A binder to this site on a GHMP kinase C-terminal domain-containing protein from Chloroflexota has to cover hydrophobic side chains on several helices while accommodating the charged residues and polar backbone beside them. The binder here is a nanobody (VHH). All structures and effects are computed from models of the interface, and none is measured experimentally.

Target sequence: MTLVIGDTGIASPTSVTVGDVRRGWQAEPQRYETIFDAVGRIVYAARDAVQSGDVAALGRLMDENHALLHEMGVSSVELDRLCAAARQAGALGAKLSGGGRGGNMIALAREAEVESVEQALTAAGARRVVTTVVEPKQN

Starting nanobody: EVQLVESGGGLVQPGGSLRLSCAASGGTSDAYFMGWFRQAPGKEREFVAAILWDGGFTAYADSVKGRFTISADNSKNTAYLQMNSLKPEDTAVYYCAKIDLYLDVDWGQGTLVTVSS

Predicted starting complex, target first:
């Protein structure tokens, strides 16, 4: 399976992101209980999808994860736009990802759709696009 | 590389108590959650408890509220789950989790808790 990585070029300081999470948690503690319960369900479903080779299910689980991140306030207009562009270009799923200075998203794509996903991310404003092949394992 | 080591599982009678520990090593000093999840045979892995790493905020599944308490010792990079008033329904493999703010999760190997007469 193939991951296409888009970088917005916009850094997000960790302390700002932590502050948003803390405020959200203080305001609605049960929302985070629901988020963590969804994390557990996603782990179970991902193991089933890997064992059966169901890459479409893996893509849907990535989309569910991104929706949780959006609800937590850790996404951005730029990242949401990149994820939407990747899906419209044929990605199986897309979500924001941490790492480096922040501002990254990942999309899962079949080999046939990789080029269209790469082009869609660039057109949607990604400053850098990197593609890597990942062997389905663990989870 | 993050490594998580659980300990403290075992066999206990209904109404009893256990304390699970999860020692974390490696990784970064970025903000994250430490959590406990559990999985009974043939069931989905379910959320039990989570704590924001600096100990400020906790969350619990409804099924364990009032019985389980999560805590953290930052100086030892260790999270704890105090489990009181245990019920047969609590029987499961308990997994420690390190969850970053992007919901990427590192899992421990699991420790078995059996609640039985």

Numbering is sequential along each chain and follows no antibody scheme. Each mutant is made from, and compared with, the working design, the best so far and initially the starting nanobody.

The first mutant combines A59P in CDR2 with L103F in CDR3. A59 rests against target W25 and F36, and L103 sits among target I35, V39, L68, L69 and M72. Predicted affinity falls sharply. No reliable complex emerges, so contacts cannot explain the loss, although proline may distort the backbone or phenylalanine may fit poorly.

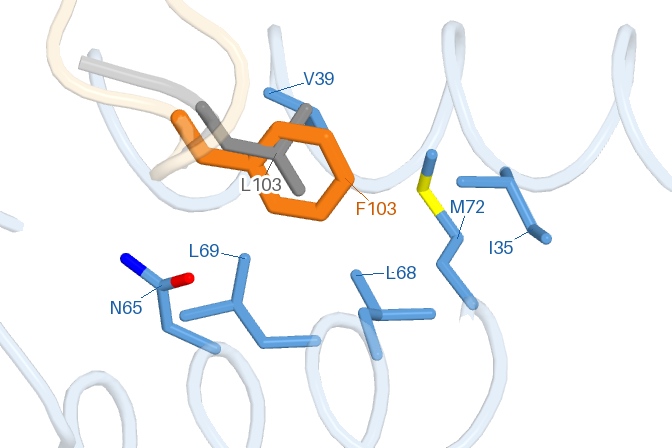
L103F among target I35, V39, L68, L69 and M72, with the old side chain gray, the new one orange and target residues blue. The close-ups each come from a single predicted structure, whose polar contacts are dashed; a bond that most other predictions lack is treated as absent in the text.

L103G and D104I change the same leucine and its neighbor, which forms a salt bridge with target K95. This mutant is predicted to bind far worse, and its placement is uncertain. Removing a hydrophobic side chain and a charge pair together plausibly leaves CDR3 poorly anchored.

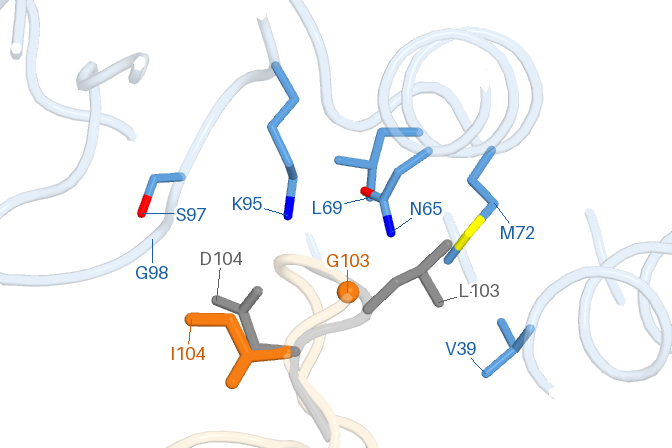
L103G and D104I, laid onto the earlier design's pose, near target V39, L69, M72 and K95.

F57L and Y102R replace two aromatics: F57 in CDR2 lies against target R22, W25 and Q26, and Y102 in CDR3 against target L96, S97 and G98. Predicted affinity is essentially unchanged, and neither mutation is kept. L57 retains the same partners, while R102 hydrogen-bonds to the target S97 backbone. That bond may offset the loss of the salt bridge from D104 to target K95.

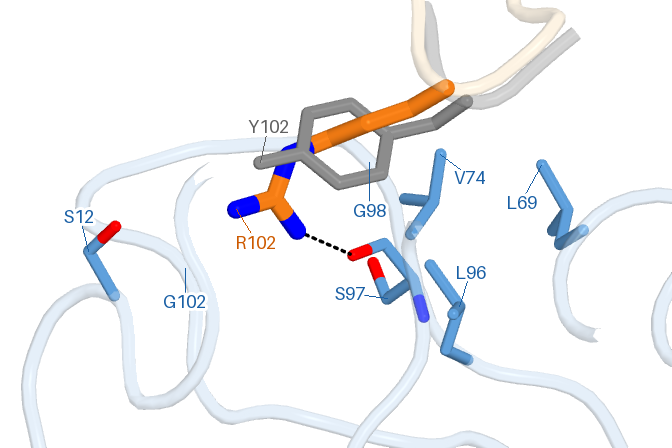
Y102R beside target L96, S97 and G98.

F57G and Y102S revisit those positions along with L101F, at a CDR3 leucine touching target T17 and V18. Predicted affinity rises, and this mutant becomes the working design. F101 spans target V16, V18 and V21, the S102 backbone hydrogen-bonds to target K95, and G57 only grazes target W25. Binder F33 also reaches target Y32. Better coverage of the valines and the new bond probably outweigh the packing surrendered, though no mutation is isolated.

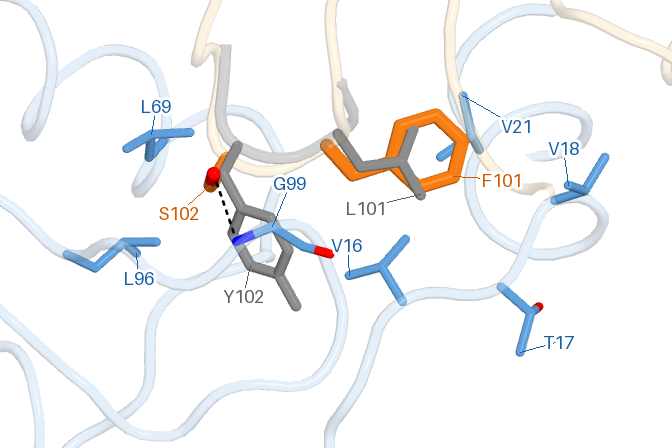
Y102S and L101F with target V16, V18, V21 and L96.

Next come D54Q and D104I. D54 in CDR2 now only brushes target V18 and R22, while D104 still pairs with target K95. The mutant is predicted to bind about as well and is not adopted. Q54 and I104 make marginal contact with target R22 and K95, respectively, and framework F47 gains contact with target E33. The salt bridge appears dispensable in this setting.

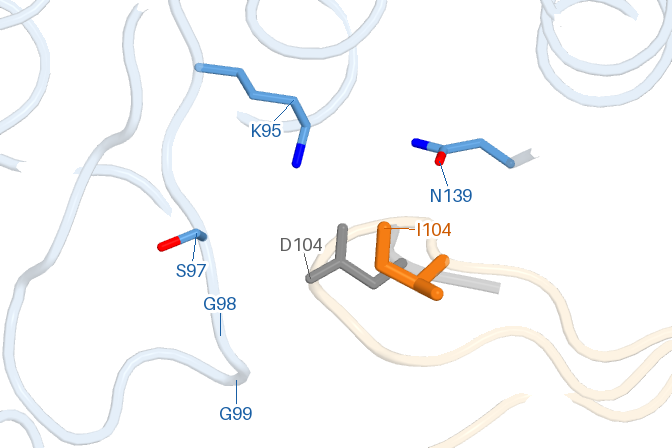
D104I near target K95, S97 and G98.

F33R, L52M and F101L alter all three CDRs. F33 contacts target V21, W25, Y32, F36 and M72; L52 contacts target V18, V21, R22 and W25; and F101 covers the three valines. Predicted affinity is much lower, and no dependable pose is found. Placing arginine's charge in a hydrophobic cluster is a likely cost, but the other mutations may contribute.

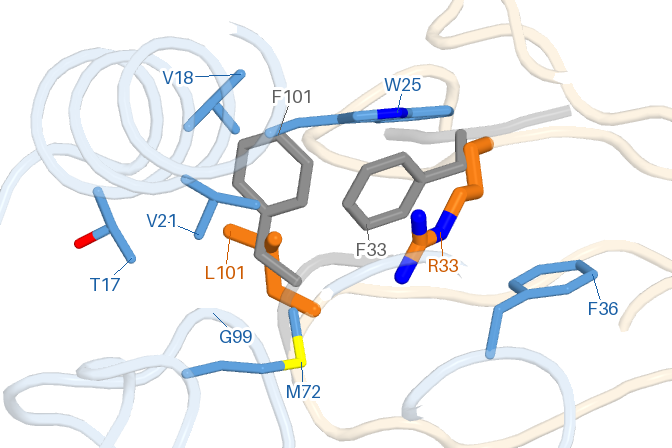
F101L and F33R with target V18, V21, W25, F36 and M72.

A31D changes a CDR1 alanine resting on target V18, and G57N changes the glycine that skims target W25. The pair is predicted to bind better, and both enter the working design. N57 now packs against target W25, whereas D31 hardly reaches target V18. Restored packing at position 57 may account for the gain; the contacts suggest no clear role for D31.

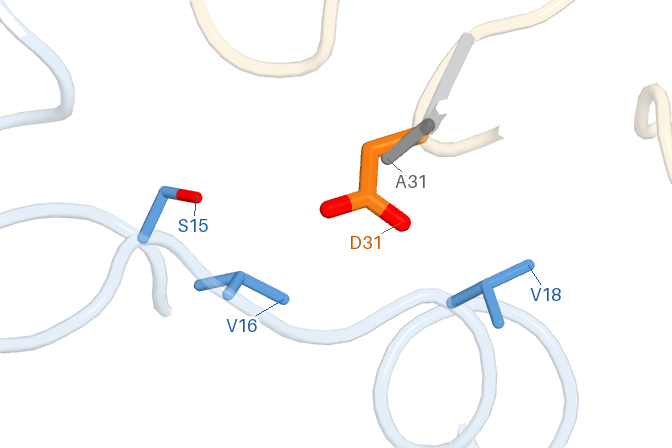
A31D beside target S15, V16 and V18.

F33L and N57V act on two residues that touch target W25, with F33 also filling the surrounding hydrophobic cluster. Predicted affinity falls. V57 contacts target R22, W25 and Q26, but L33 keeps only target W25 and F36, and binder I99 loses target F36. Leucine seems too small to stand in for the ring.

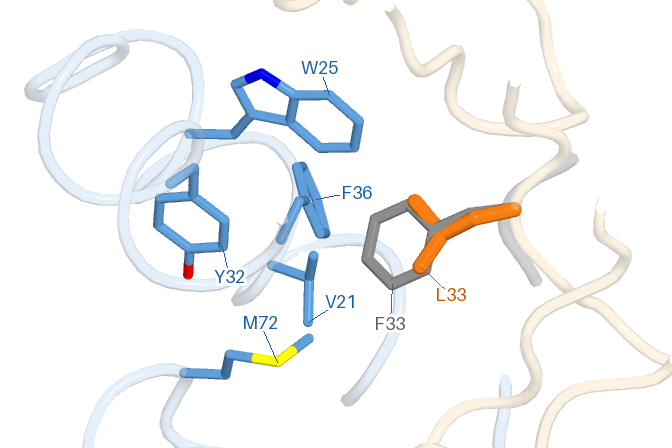
F33L among target V21, W25, Y32, F36 and M72.

F33Y, S102A and L103I are chemically modest mutations. F33 and L103 occupy their hydrophobic sites, while S102 touches target S97 and hydrogen-bonds to target K95 and the G98 backbone. The mutant is predicted to bind much worse. It cannot be placed with confidence, leaving the added hydroxyl at 33, the lost hydroxyl at 102 and the altered branching at 103 all as possible causes.

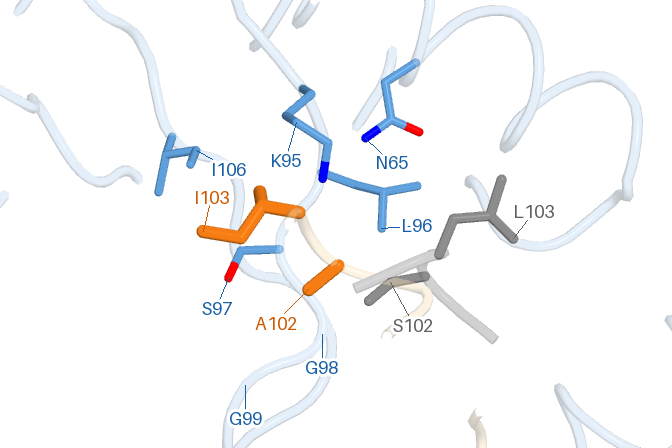
S102A and L103I near target N65, K95, S97 and G98.

L52R and S102R introduce arginines where L52 meets target V18, R22 and W25 and where S102 meets target K95, S97 and G98. A steep fall in predicted affinity follows. R52 lies against the like-charged target R22, R102 touches only target G98, and binder F33 loses target Y32 and M72. Repulsion at 52 is a reasonable suspect because R102 was tolerated earlier, although here it also costs the serine's hydrogen bonds.

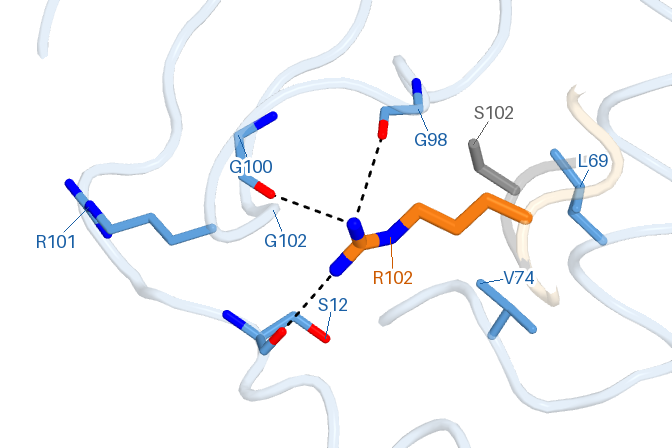
S102R near target L69, V74 and G98.

Y32N changes a CDR1 residue with no stable target contact, and D104E lengthens the acid paired with target K95. Predicted affinity is higher, so the working design takes both. E104 keeps the salt bridge and adds packing and a hydrogen bond with target S97. The L103 backbone gains a bond to target N65, while binder D54 loses a salt bridge to target R22. Glutamate's reach probably helps, though N32, still without steady contact, could act indirectly.

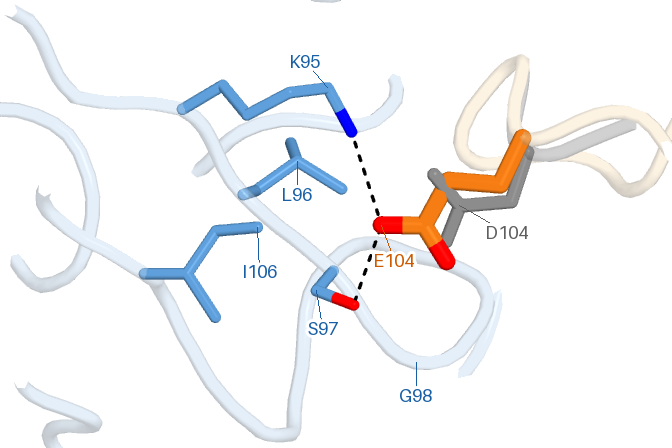
D104E with target K95, L96 and S97.

L103V shortens the leucine held among target I35, V39, L68, L69 and M72, and V105I enlarges a CDR3 residue that just reaches target V39. Predicted affinity is far lower. I105 settles against target V39, but V103 retains only target L69, and F101 loses target V16. Valine appears too short for the pocket, with little compensation from I105.

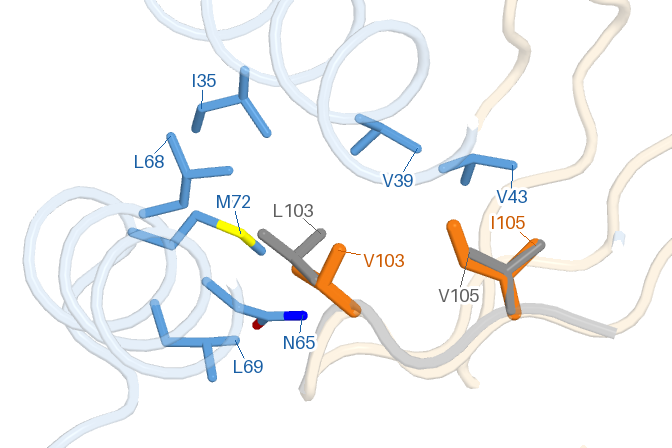
L103V and V105I with target I35, V39, L68, L69 and M72.

D31Y, F33L and D54E change the ring in the target W25 and F36 cluster and two peripheral acids: D31 lightly touches target V16 and V18, and D54 rests on target V18. This combination is predicted to bind worse. Y31 packs against target T14 and V18, E54 has no lasting contact, and L33 again loses target V21, Y32 and M72. The recurrence with different accompanying mutations points toward F33L.

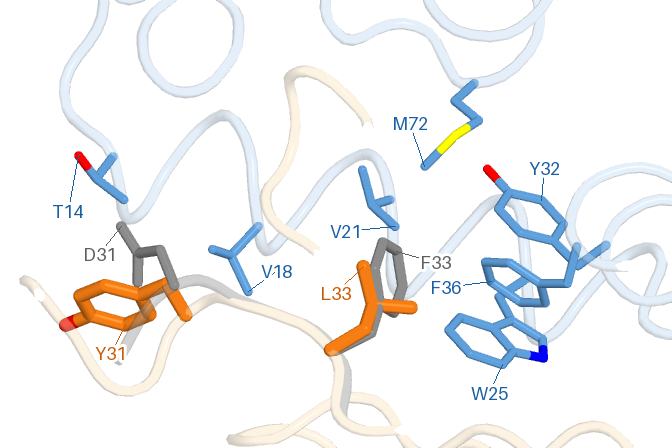
F33L and D31Y with target T14, V18, W25 and F36.

L52I, N57Y and L103F come together next. L52 touches target V18, V21, R22 and W25; N57 lies on target R22 and W25 and bonds to the R22 backbone; and L103 fills its pocket. Predicted affinity drops substantially. I52 loses both valines, and Y57 trades the backbone bond for one to target Q26. F103 keeps the pocket contacts but loses the bond to target N65, while binder F33, I99 and F101 each lose a partner. The bulkier ring may displace its neighbors, consistent with the earlier L103F mutant, but its effect is not isolated.

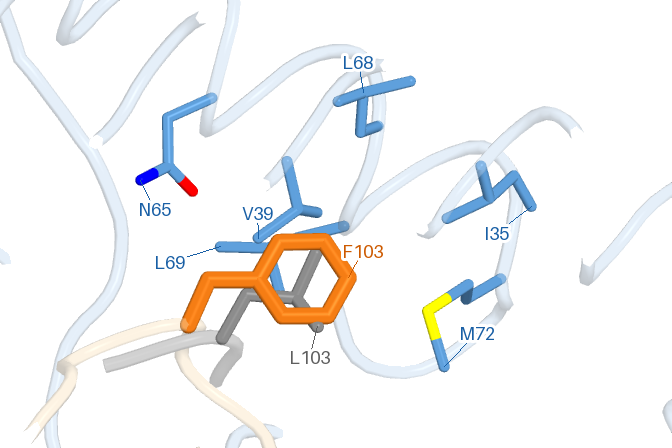
L103F among target I35, V39, N65, L68, L69 and M72.

D31G removes a side chain at the edge of target V16 and V18, and F33W enlarges the ring facing target V21, W25, Y32, F36 and M72. Predicted affinity is lower. W33 keeps all those partners, G31 remains marginal, and N57 loses its packing on target R22. The contacts explain little here; crowding by the indole or a looser CDR1 is possible.

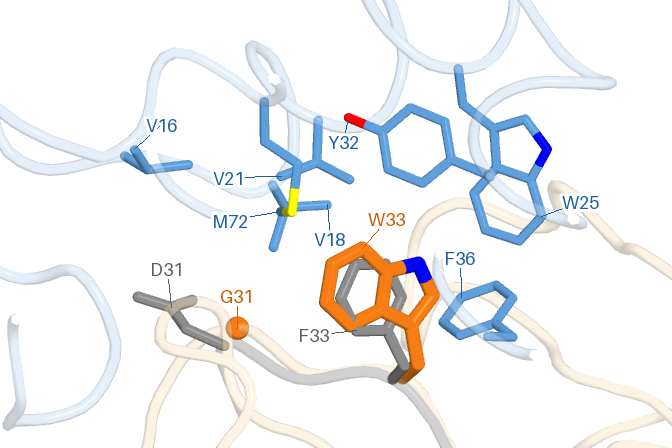
F33W and D31G with target V18, V21, W25, Y32, F36 and M72.

S102N and L103Q place amides where S102 meets target K95 and S97 and where L103 fills the hydrophobic pocket. The mutant is predicted to bind far worse. N102 touches only target G98, Q103 hydrogen-bonds to target N65 but loses target I35, and E104 loses its bonds to target K95 and S97. Burial of a polar group and disruption of the adjoining bonds are likely reasons.

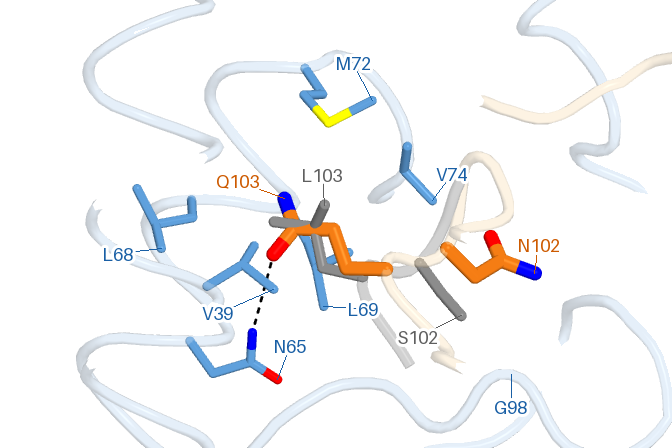
L103Q and S102N near target V39, N65, L69, M72 and G98.

The best design overall carries A31D, Y32N, F57N, L101F, Y102S and D104E. It is predicted to bind far better than the starting nanobody, with a confidently modelled interface.

Final sequence: EVQLVESGGGLVQPGGSLRLSCAASGGTSDDNFMGWFRQAPGKEREFVAAILWDGGNTAYADSVKGRFTISADNSKNTAYLQMNSLKPEDTAVYYCAKIDFSLEVDWGQGTLVTVSS

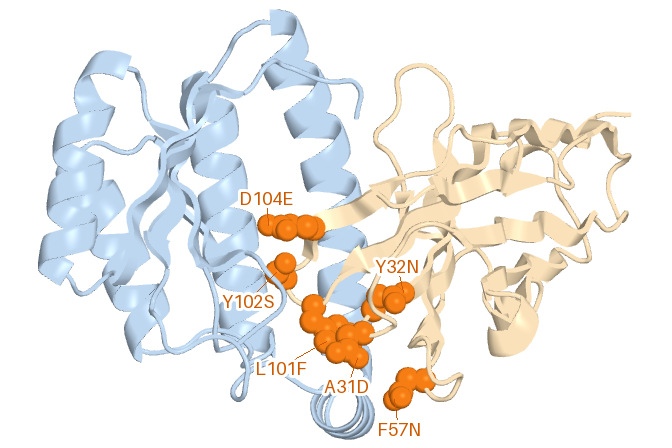
The whole final complex, with the target pale blue, the binder pale orange and side chains that differ from the start as orange spheres.

The predictions favor a hydrophobic core of closely matched shapes: binder F33 against target V21, W25, Y32, F36 and M72; L103 among target I35, V39, L68, L69 and M72; F101 over target V16, V18 and V21; and L52 beside target V18, V21, R22 and W25. Around this core they favor polar binder residues that hydrogen-bond: N57 to the target R22 backbone, a small S102 through its own backbone to target K95, and E104, long enough to reach both target K95 and S97.

They disfavor resizing F33 or L103, making either polar, and placing positive charge at binder position 52 beside target R22. Every mutant altered at 33, 52 or 103 has lower predicted affinity, but each carries several mutations, so these preferences are inferred from recurring patterns.